# Reading a Nanobody Interface with a TusA-Related Sulfurtransferase

The target is a TusA-related sulfurtransferase from Bacillota, or possibly one domain of it. Its site comprises a helix, a strand and the neighboring loops.

Target sequence: MTKQEFLKKIDTDKLNIGEYIIILDKLSDAPLVLGCVYDQGVWNVYETRERGGHFIIKKIDNEDEAFDYFYKIVLSQHNRLNN

Starting nanobody: EVQLVESGGGLVQPGGSLRLSCAASGFTVRKAYMYWVRQAPGKGLEWVSEISPGSGATKYPQSVRGRFTISRDNAKNTLYLQMNSLRPEDTAVYYCAKGHYFESDRGPIRVIEVRGQGTLVTVSS

Modelled complex:
Amino acid sequence: MTKQEFLKKIDTDKLNIGEYIIILDKLSDAPLVLGCVYDQGVWNVYETRERGGHFIIKKIDNEDEAFDYFYKIVLSQHNRLNN
Amino acid sequence: EVQLVESGGGLVQPGGSLRLSCAASGFTVRKAYMYWVRQAPGKGLEWVSEISPGSGATKYPQSVRGRFTISRDNAKNTLYLQMNSLRPEDTAVYYCAKGHYFESDRGPIRVIEVRGQGTLVTVSS
């Protein structure tokens, strides 16, 4: 899915990620972040540590594949909170 | 192309006031959730104000409530942050941000889609 389709899907699915913030513009080292950002020619799906700093989960060339993968990461966070 | 340009940062003494501005282009500020977020040295991003599309409802975290006021001028497509009773812990780079707010039954999802380059606010004697 595209970034815009991802945003519509997040709105539709009424997910719950607790105190996490989604960052789509650039890499962040802030705690409690899930992100998918285009940097240096590739999409970076990442998360941040509780004490700060980011960890790249996967680098993906294609936008649609990147946001499909990132949605699974967001959904995984939602499922952890709704067990 | 969405662009956000912050201005109005500077050096101010504790207890002072400062007004930040954010000139927006490529979208209509009134139609988006707009945020001020800040990053203190060695710290993460902290949102410090939110204004909703349309109605212009505002929200603040407890750390700035009563001291900071977000506003917008729809005719100028410009966002403002009035900061009063400034403290040394308010020292940070302040970013204007276009985002999204999605309702959920266990709390909202906030998304930061675009930020500007930021403006430095230093609160020191």

The nanobody works mainly through its CDR3 loop, which lies against the target's helix at Leu7, Ile10 and Asp11 and pairs with its backbone at Ile22 and Leu24. All structures and outcomes here are computed, with each design judged at its predicted interface and nothing measured.

Each mutant is built on the running best, initially the starting design, and its substitutions are kept only if it outperforms that design.

## F102I and R106Q

The binder's Phe102 rests on target Leu7, Ile10 and Asp11, while its Arg106 touches Asn16 and hydrogen-bonds to Asn82 and the Leu81 backbone. What do isoleucine and glutamine do in their places?

The mutant greatly underperforms in silico. No reliable pose emerges, so the contacts cannot tell us why.

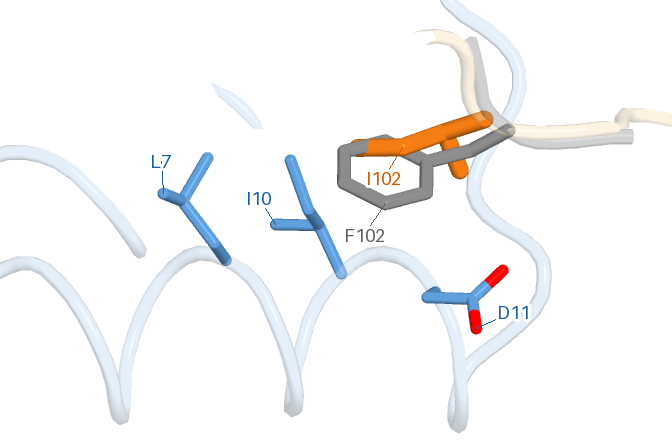
F102I beside target Leu7, Ile10 and Asp11, with the old side chain gray, the new one orange and target residues blue. These views use one predicted model apiece and draw its polar contacts as dashes; the discussion ignores those that don't recur across predictions.

## I112M and E113H

The binder's Ile112 pairs with the backbone of target Ile22 and Leu24 and leans on Ile23, while its Glu113 only grazes the site. How do methionine and histidine fare?

They underperform by a wide margin in silico, leaving the binder's placement uncertain. Losing a β-branched, strand-favoring residue may contribute.

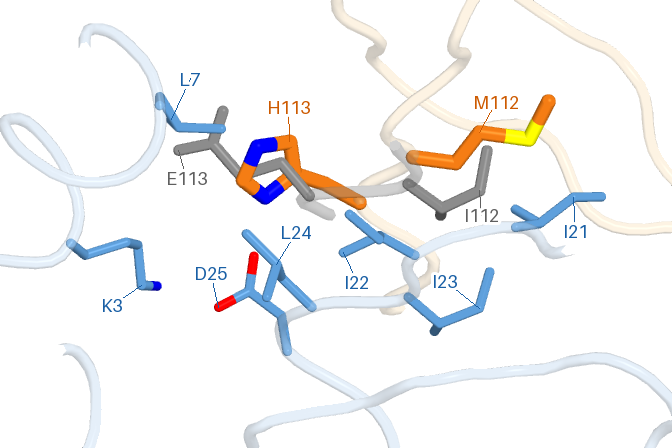
I112M and E113H near target Lys3, Leu7 and Ile21 through Asp25.

## V111W and I112P

The binder's Val111 nestles among target Leu7, Ile22 and Leu24. What if it becomes tryptophan, and its strand-pairing neighbor Ile112 becomes proline?

In silico, this mutant underperforms severely and has no trustworthy pose. Proline lacks the amide hydrogen used in strand pairing, and tryptophan may be too large.

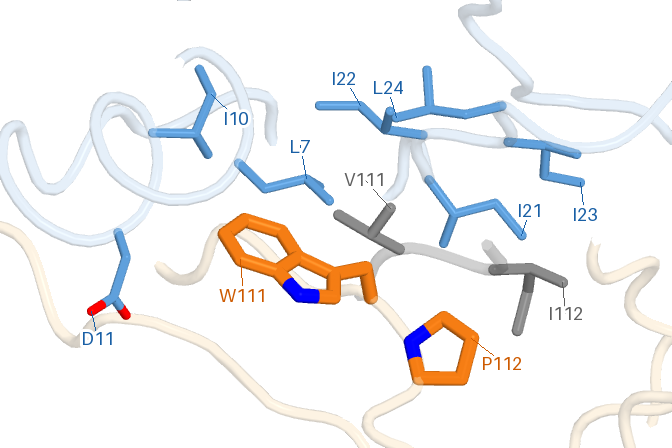
V111W and I112P with target Leu7, Ile10 and Ile21 through Leu24.

## E103Y and V111L

The binder's Glu103 just brushes target Lys14. What follows from tyrosine there, with leucine in Val111's hydrophobic niche?

The pair underperforms in silico. Tyr103 remains peripheral, Leu111 keeps valine's partners, and the binder's Glu113 gains target Lys3, so the contacts offer no clear explanation.

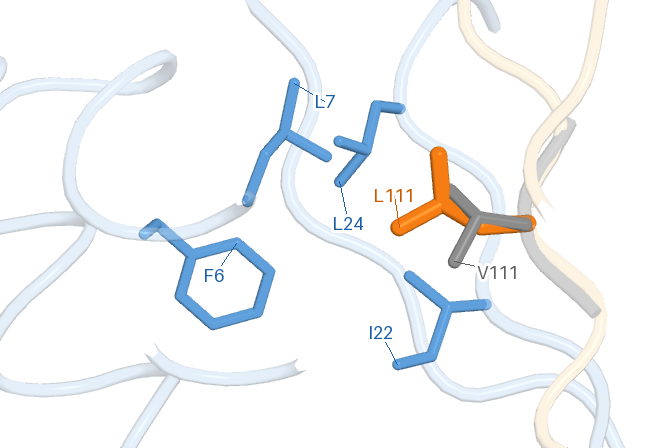
V111L among target Phe6, Leu7, Ile22 and Leu24.

## F102I and V111I

The binder's Phe102 and Val111 both touch target Leu7. Can isoleucine serve at both positions?

This mutant underperforms the running best in silico. Ile111 retains valine's contacts, but Ile102 holds only Ile10 and Asp11, suggesting that the ring's reach across the helix may help.

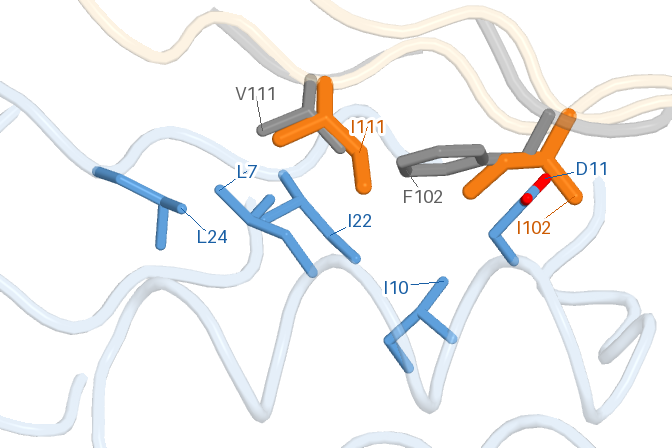
V111I and F102I against target Leu7, Ile10, Asp11, Ile22 and Leu24.

## F102I and I112W

What if the binder's helix-facing Phe102 becomes isoleucine while its Ile112, lying on target Ile23, becomes tryptophan?

The combination underperforms heavily in silico, with no dependable pose. Every mutant carrying F102I has lost ground, though none tests it alone.

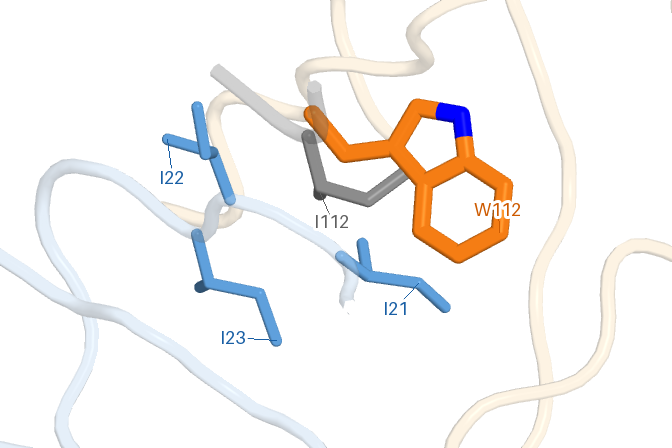
I112W beside target Ile21, Ile22 and Ile23.

## D105T and R110L

The binder's Asp105 has no lasting target contact, and its Arg110 bonds backbone to backbone with Ile22. What happens with threonine and leucine?

The mutant outperforms in silico and becomes the running best. Leu110 keeps the backbone bond and adds packing on target Ile21, while Thr105 finds no stable partner. Covering that hydrophobic side chain is a plausible benefit, although the substitutions are not separated.

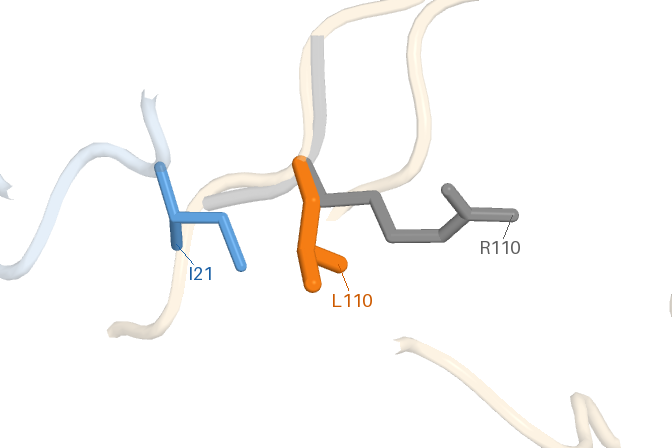
R110L next to target Ile21.

## H100M and R106L

The binder's His100 touches target Leu7, and its Arg106 now lies against Lys14. Do methionine and leucine suit these spots?

Together they greatly underperform in silico. Without a credible pose, the cause stays open.

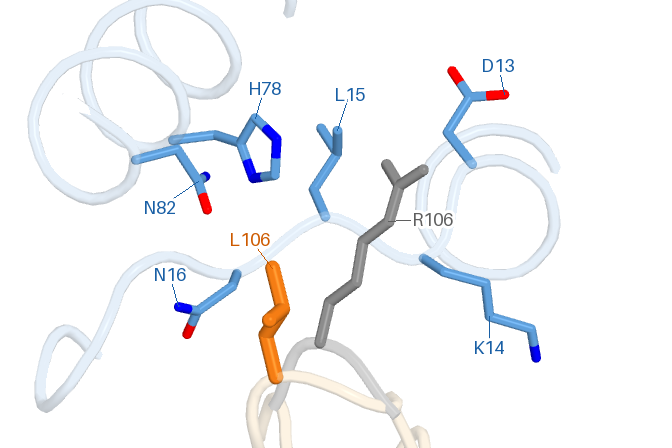
R106L near target Asp13 through Asn16, His78 and Asn82.

## F102R and S104R

Here the binder's Phe102 contacts target Ile10 and Asp11, and its Ser104 contacts Lys14. What does arginine bring to each?

It yields a mutant that underperforms sharply in silico. Arg102 bonds to the backbones of target Ile10 and Leu15, and Arg104 stays on Lys14, but the binder's Ile109 loses Ile10 and its Val111 loses Leu7. New polar bonds apparently fail to repay the lost hydrophobic packing.

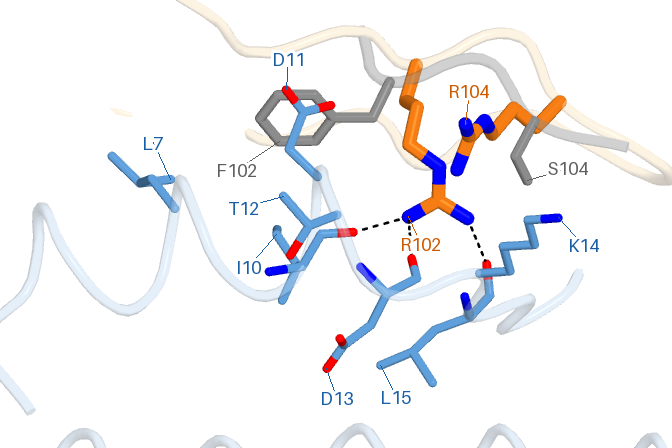
F102R and S104R with target Leu7 and Ile10 through Leu15.

## S55T and G107L

The binder's Ser55, in CDR2, makes no consistent target contact, and its Gly107 skims Leu15. What comes of threonine and leucine here?

This mutant outperforms by a large margin in silico, and both substitutions join the running best. Leu107 settles on target Gly18, and the binder's Ser104 regains a bond to the Leu15 backbone. Leucine may cover surface that the target's glycine leaves open, though an indirect effect of the noncontacting Thr55 remains possible.

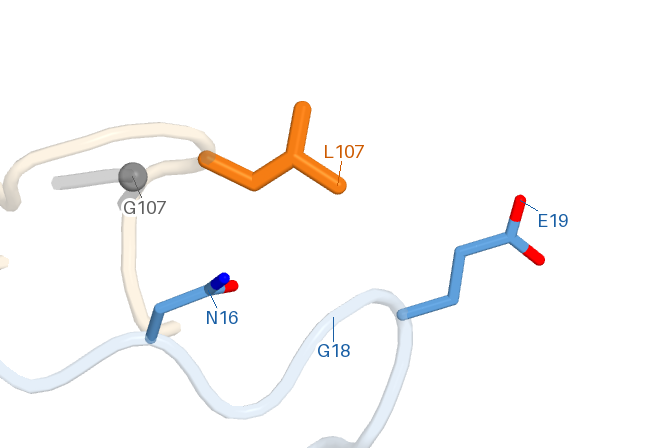
G107L beside target Asn16, Gly18 and Glu19.

## T105D and L110R

The binder's Thr105 now touches target Lys14, and its Leu110 covers Ile21. What if both revert to their starting residues?

The reversal underperforms in silico. Both contacts disappear, as do those from the binder's framework Leu45 to target Ala30 and from its Arg115 to the Leu27 backbone. The Ile22 backbone bond survives, which suggests that side-chain packing adds something to strand pairing.

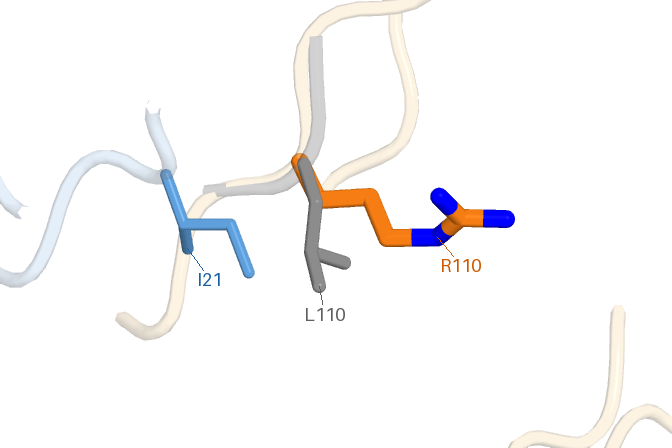
L110R next to target Ile21.

## V114N

The binder's Val114 hardly reaches target Asp25. Does a substitution to asparagine matter?

It does: the mutant underperforms in silico. Asn114 is equally marginal, but neighboring Arg115 loses its bond to target Leu27. Perhaps valine better maintains the extended backbone that positions it.

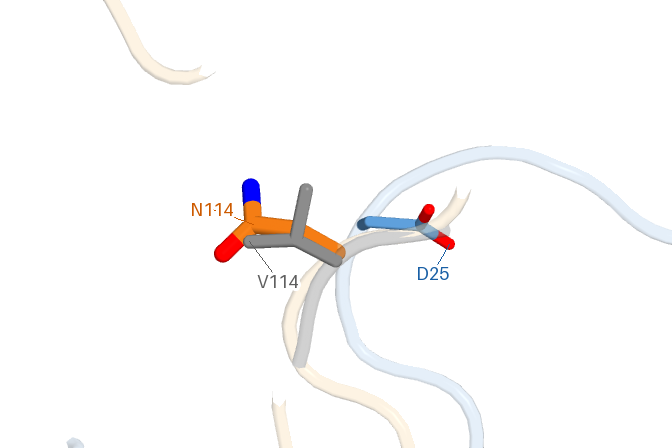
V114N near target Asp25.

## L107H and L110W

The binder's Leu107 and Leu110 rest on target Gly18 and Ile21, respectively. How do aromatic rings compare?

They underperform the leucines by far in silico. His107 and Trp110 keep the same partners, but the binder's Arg115 again lets go of Leu27. The rings may fit these surfaces less closely.

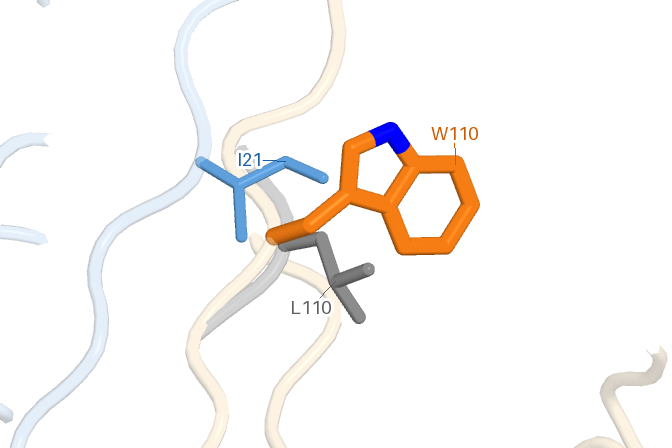
L110W against target Ile21.

## F102Y and R106I

The binder's Phe102 spans target Leu7, Ile10 and Asp11, and its Arg106 is back on Asn16. What do tyrosine and isoleucine change?

In silico, the mutant underperforms steeply. Tyr102 trades packing on Leu7 for a bond to its backbone, and Ile106 stays on Asn16. The binder's Ser104 loses its bonds to target Lys14 and Leu15, and its Arg115 loses Leu27, so either substitution may shift the loop.

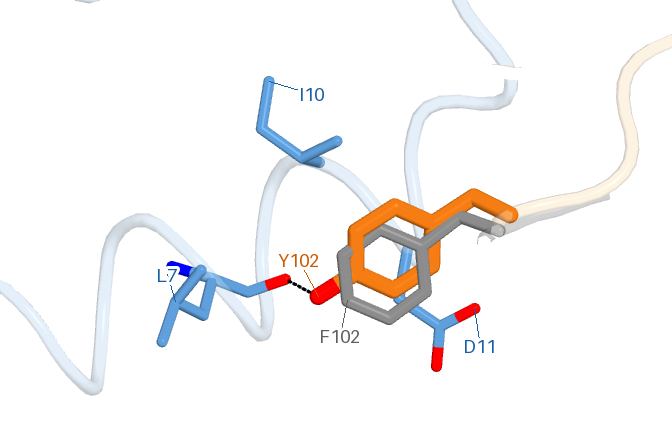
F102Y with target Leu7, Ile10 and Asp11.

## Y101R

The binder's Tyr101 has no persistent contact with the target. Will arginine make a difference?

This single substitution outperforms in silico and enters the running best. Arg101 has no steady partner either, so the contacts do not explain the gain.

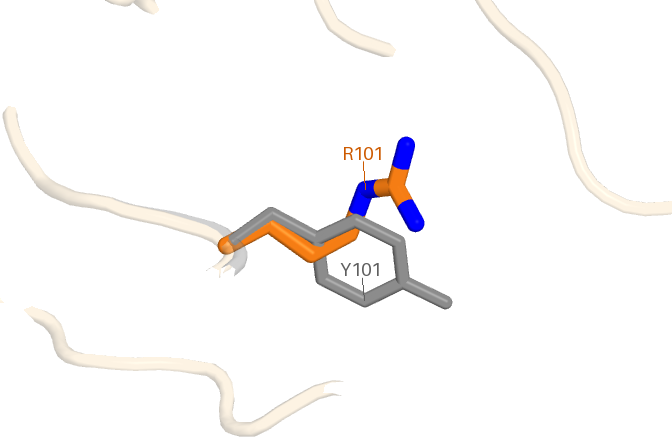
Y101R, with no target residue close enough to be drawn.

## L110Y and E113R

The binder's Leu110 sits on target Ile21, and its Glu113 now meets Leu7. What about tyrosine and arginine?

The mutant drastically underperforms in silico and cannot be placed with confidence. A bulky ring on the strand or a charge reversal near target Lys3 could be responsible.

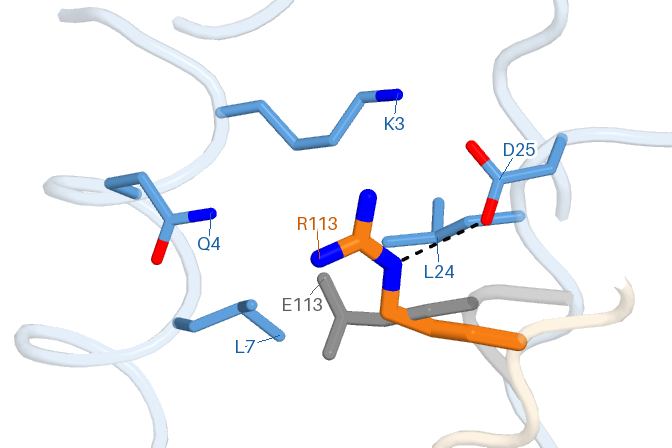
E113R near target Lys3, Gln4, Leu7, Leu24 and Asp25.

## L110W

What happens when tryptophan alone replaces the binder's Leu110 over target Ile21?

It underperforms by a wide margin in silico. Trp110 keeps Ile21 and the Ile22 backbone bond, but the binder's Leu107, Ile109 and Arg115 lose contact with target Glu19, Ile22 and Leu27, respectively. Its bulk probably disturbs how the whole segment sits.

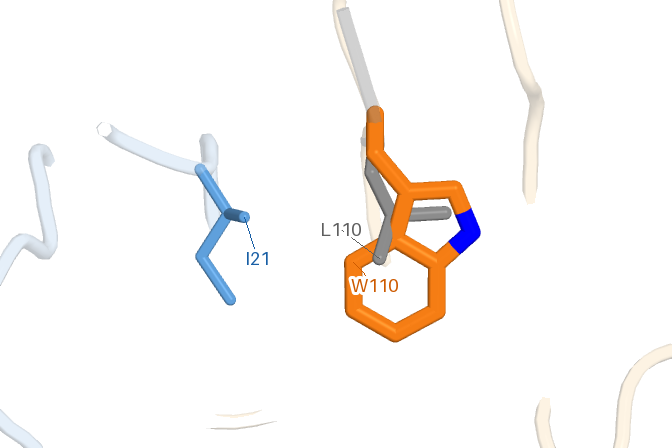
L110W beside target Ile21.

## The final design and what the target wants

The overall best carries S55T, Y101R, D105T, G107L and R110L. It far outperforms the starting design in silico, with a confidently predicted interface.

Final sequence: EVQLVESGGGLVQPGGSLRLSCAASGFTVRKAYMYWVRQAPGKGLEWVSEISPGTGATKYPQSVRGRFTISRDNAKNTLYLQMNSLRPEDTAVYYCAKGHRFESTRLPILVIEVRGQGTLVTVSS

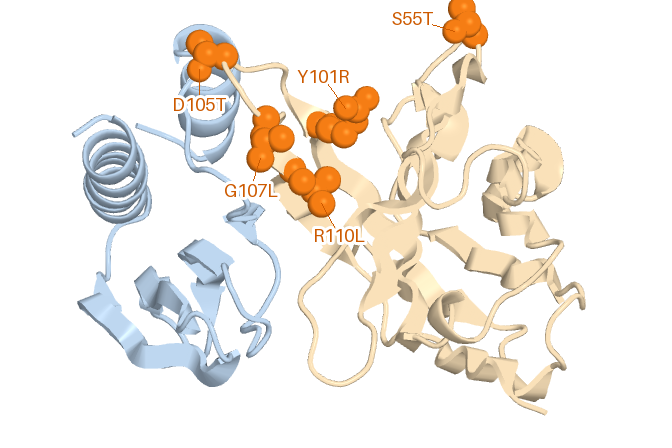
The final complex, with the target pale blue, the binder pale orange and side chains that differ from the start as orange spheres.

The predictions favor a CDR3 that pairs with the target's backbone through binder positions 110 and 112 and surrounds those bonds with moderately sized aliphatic side chains. Leu107 covers target Gly18 and Glu19, Ile109 sits among Ile10, Leu15, Ile17 and Ile22, Leu110 covers Ile21, Val111 meets Ile22 and Leu24, and Ile112 lies on Ile23.

Around this core, they favor keeping the binder's Phe102 on the helix, its small Ser104 bonded to the Lys14 and Leu15 backbones, its Arg106 on Asn16, and its Arg115 salt-bridged to Asp25 and bonded to Leu27. Arginine at binder position 101 and valine at 114 are preferred over the alternatives tried, despite little direct contact.

The clearest things to avoid are tryptophan at 110 and asparagine at 114, each tested alone. Replacing the binder's Phe102, Arg106, Val111, Ile112 or Glu113 is also disfavored in the predictions, though that evidence comes only from paired substitutions.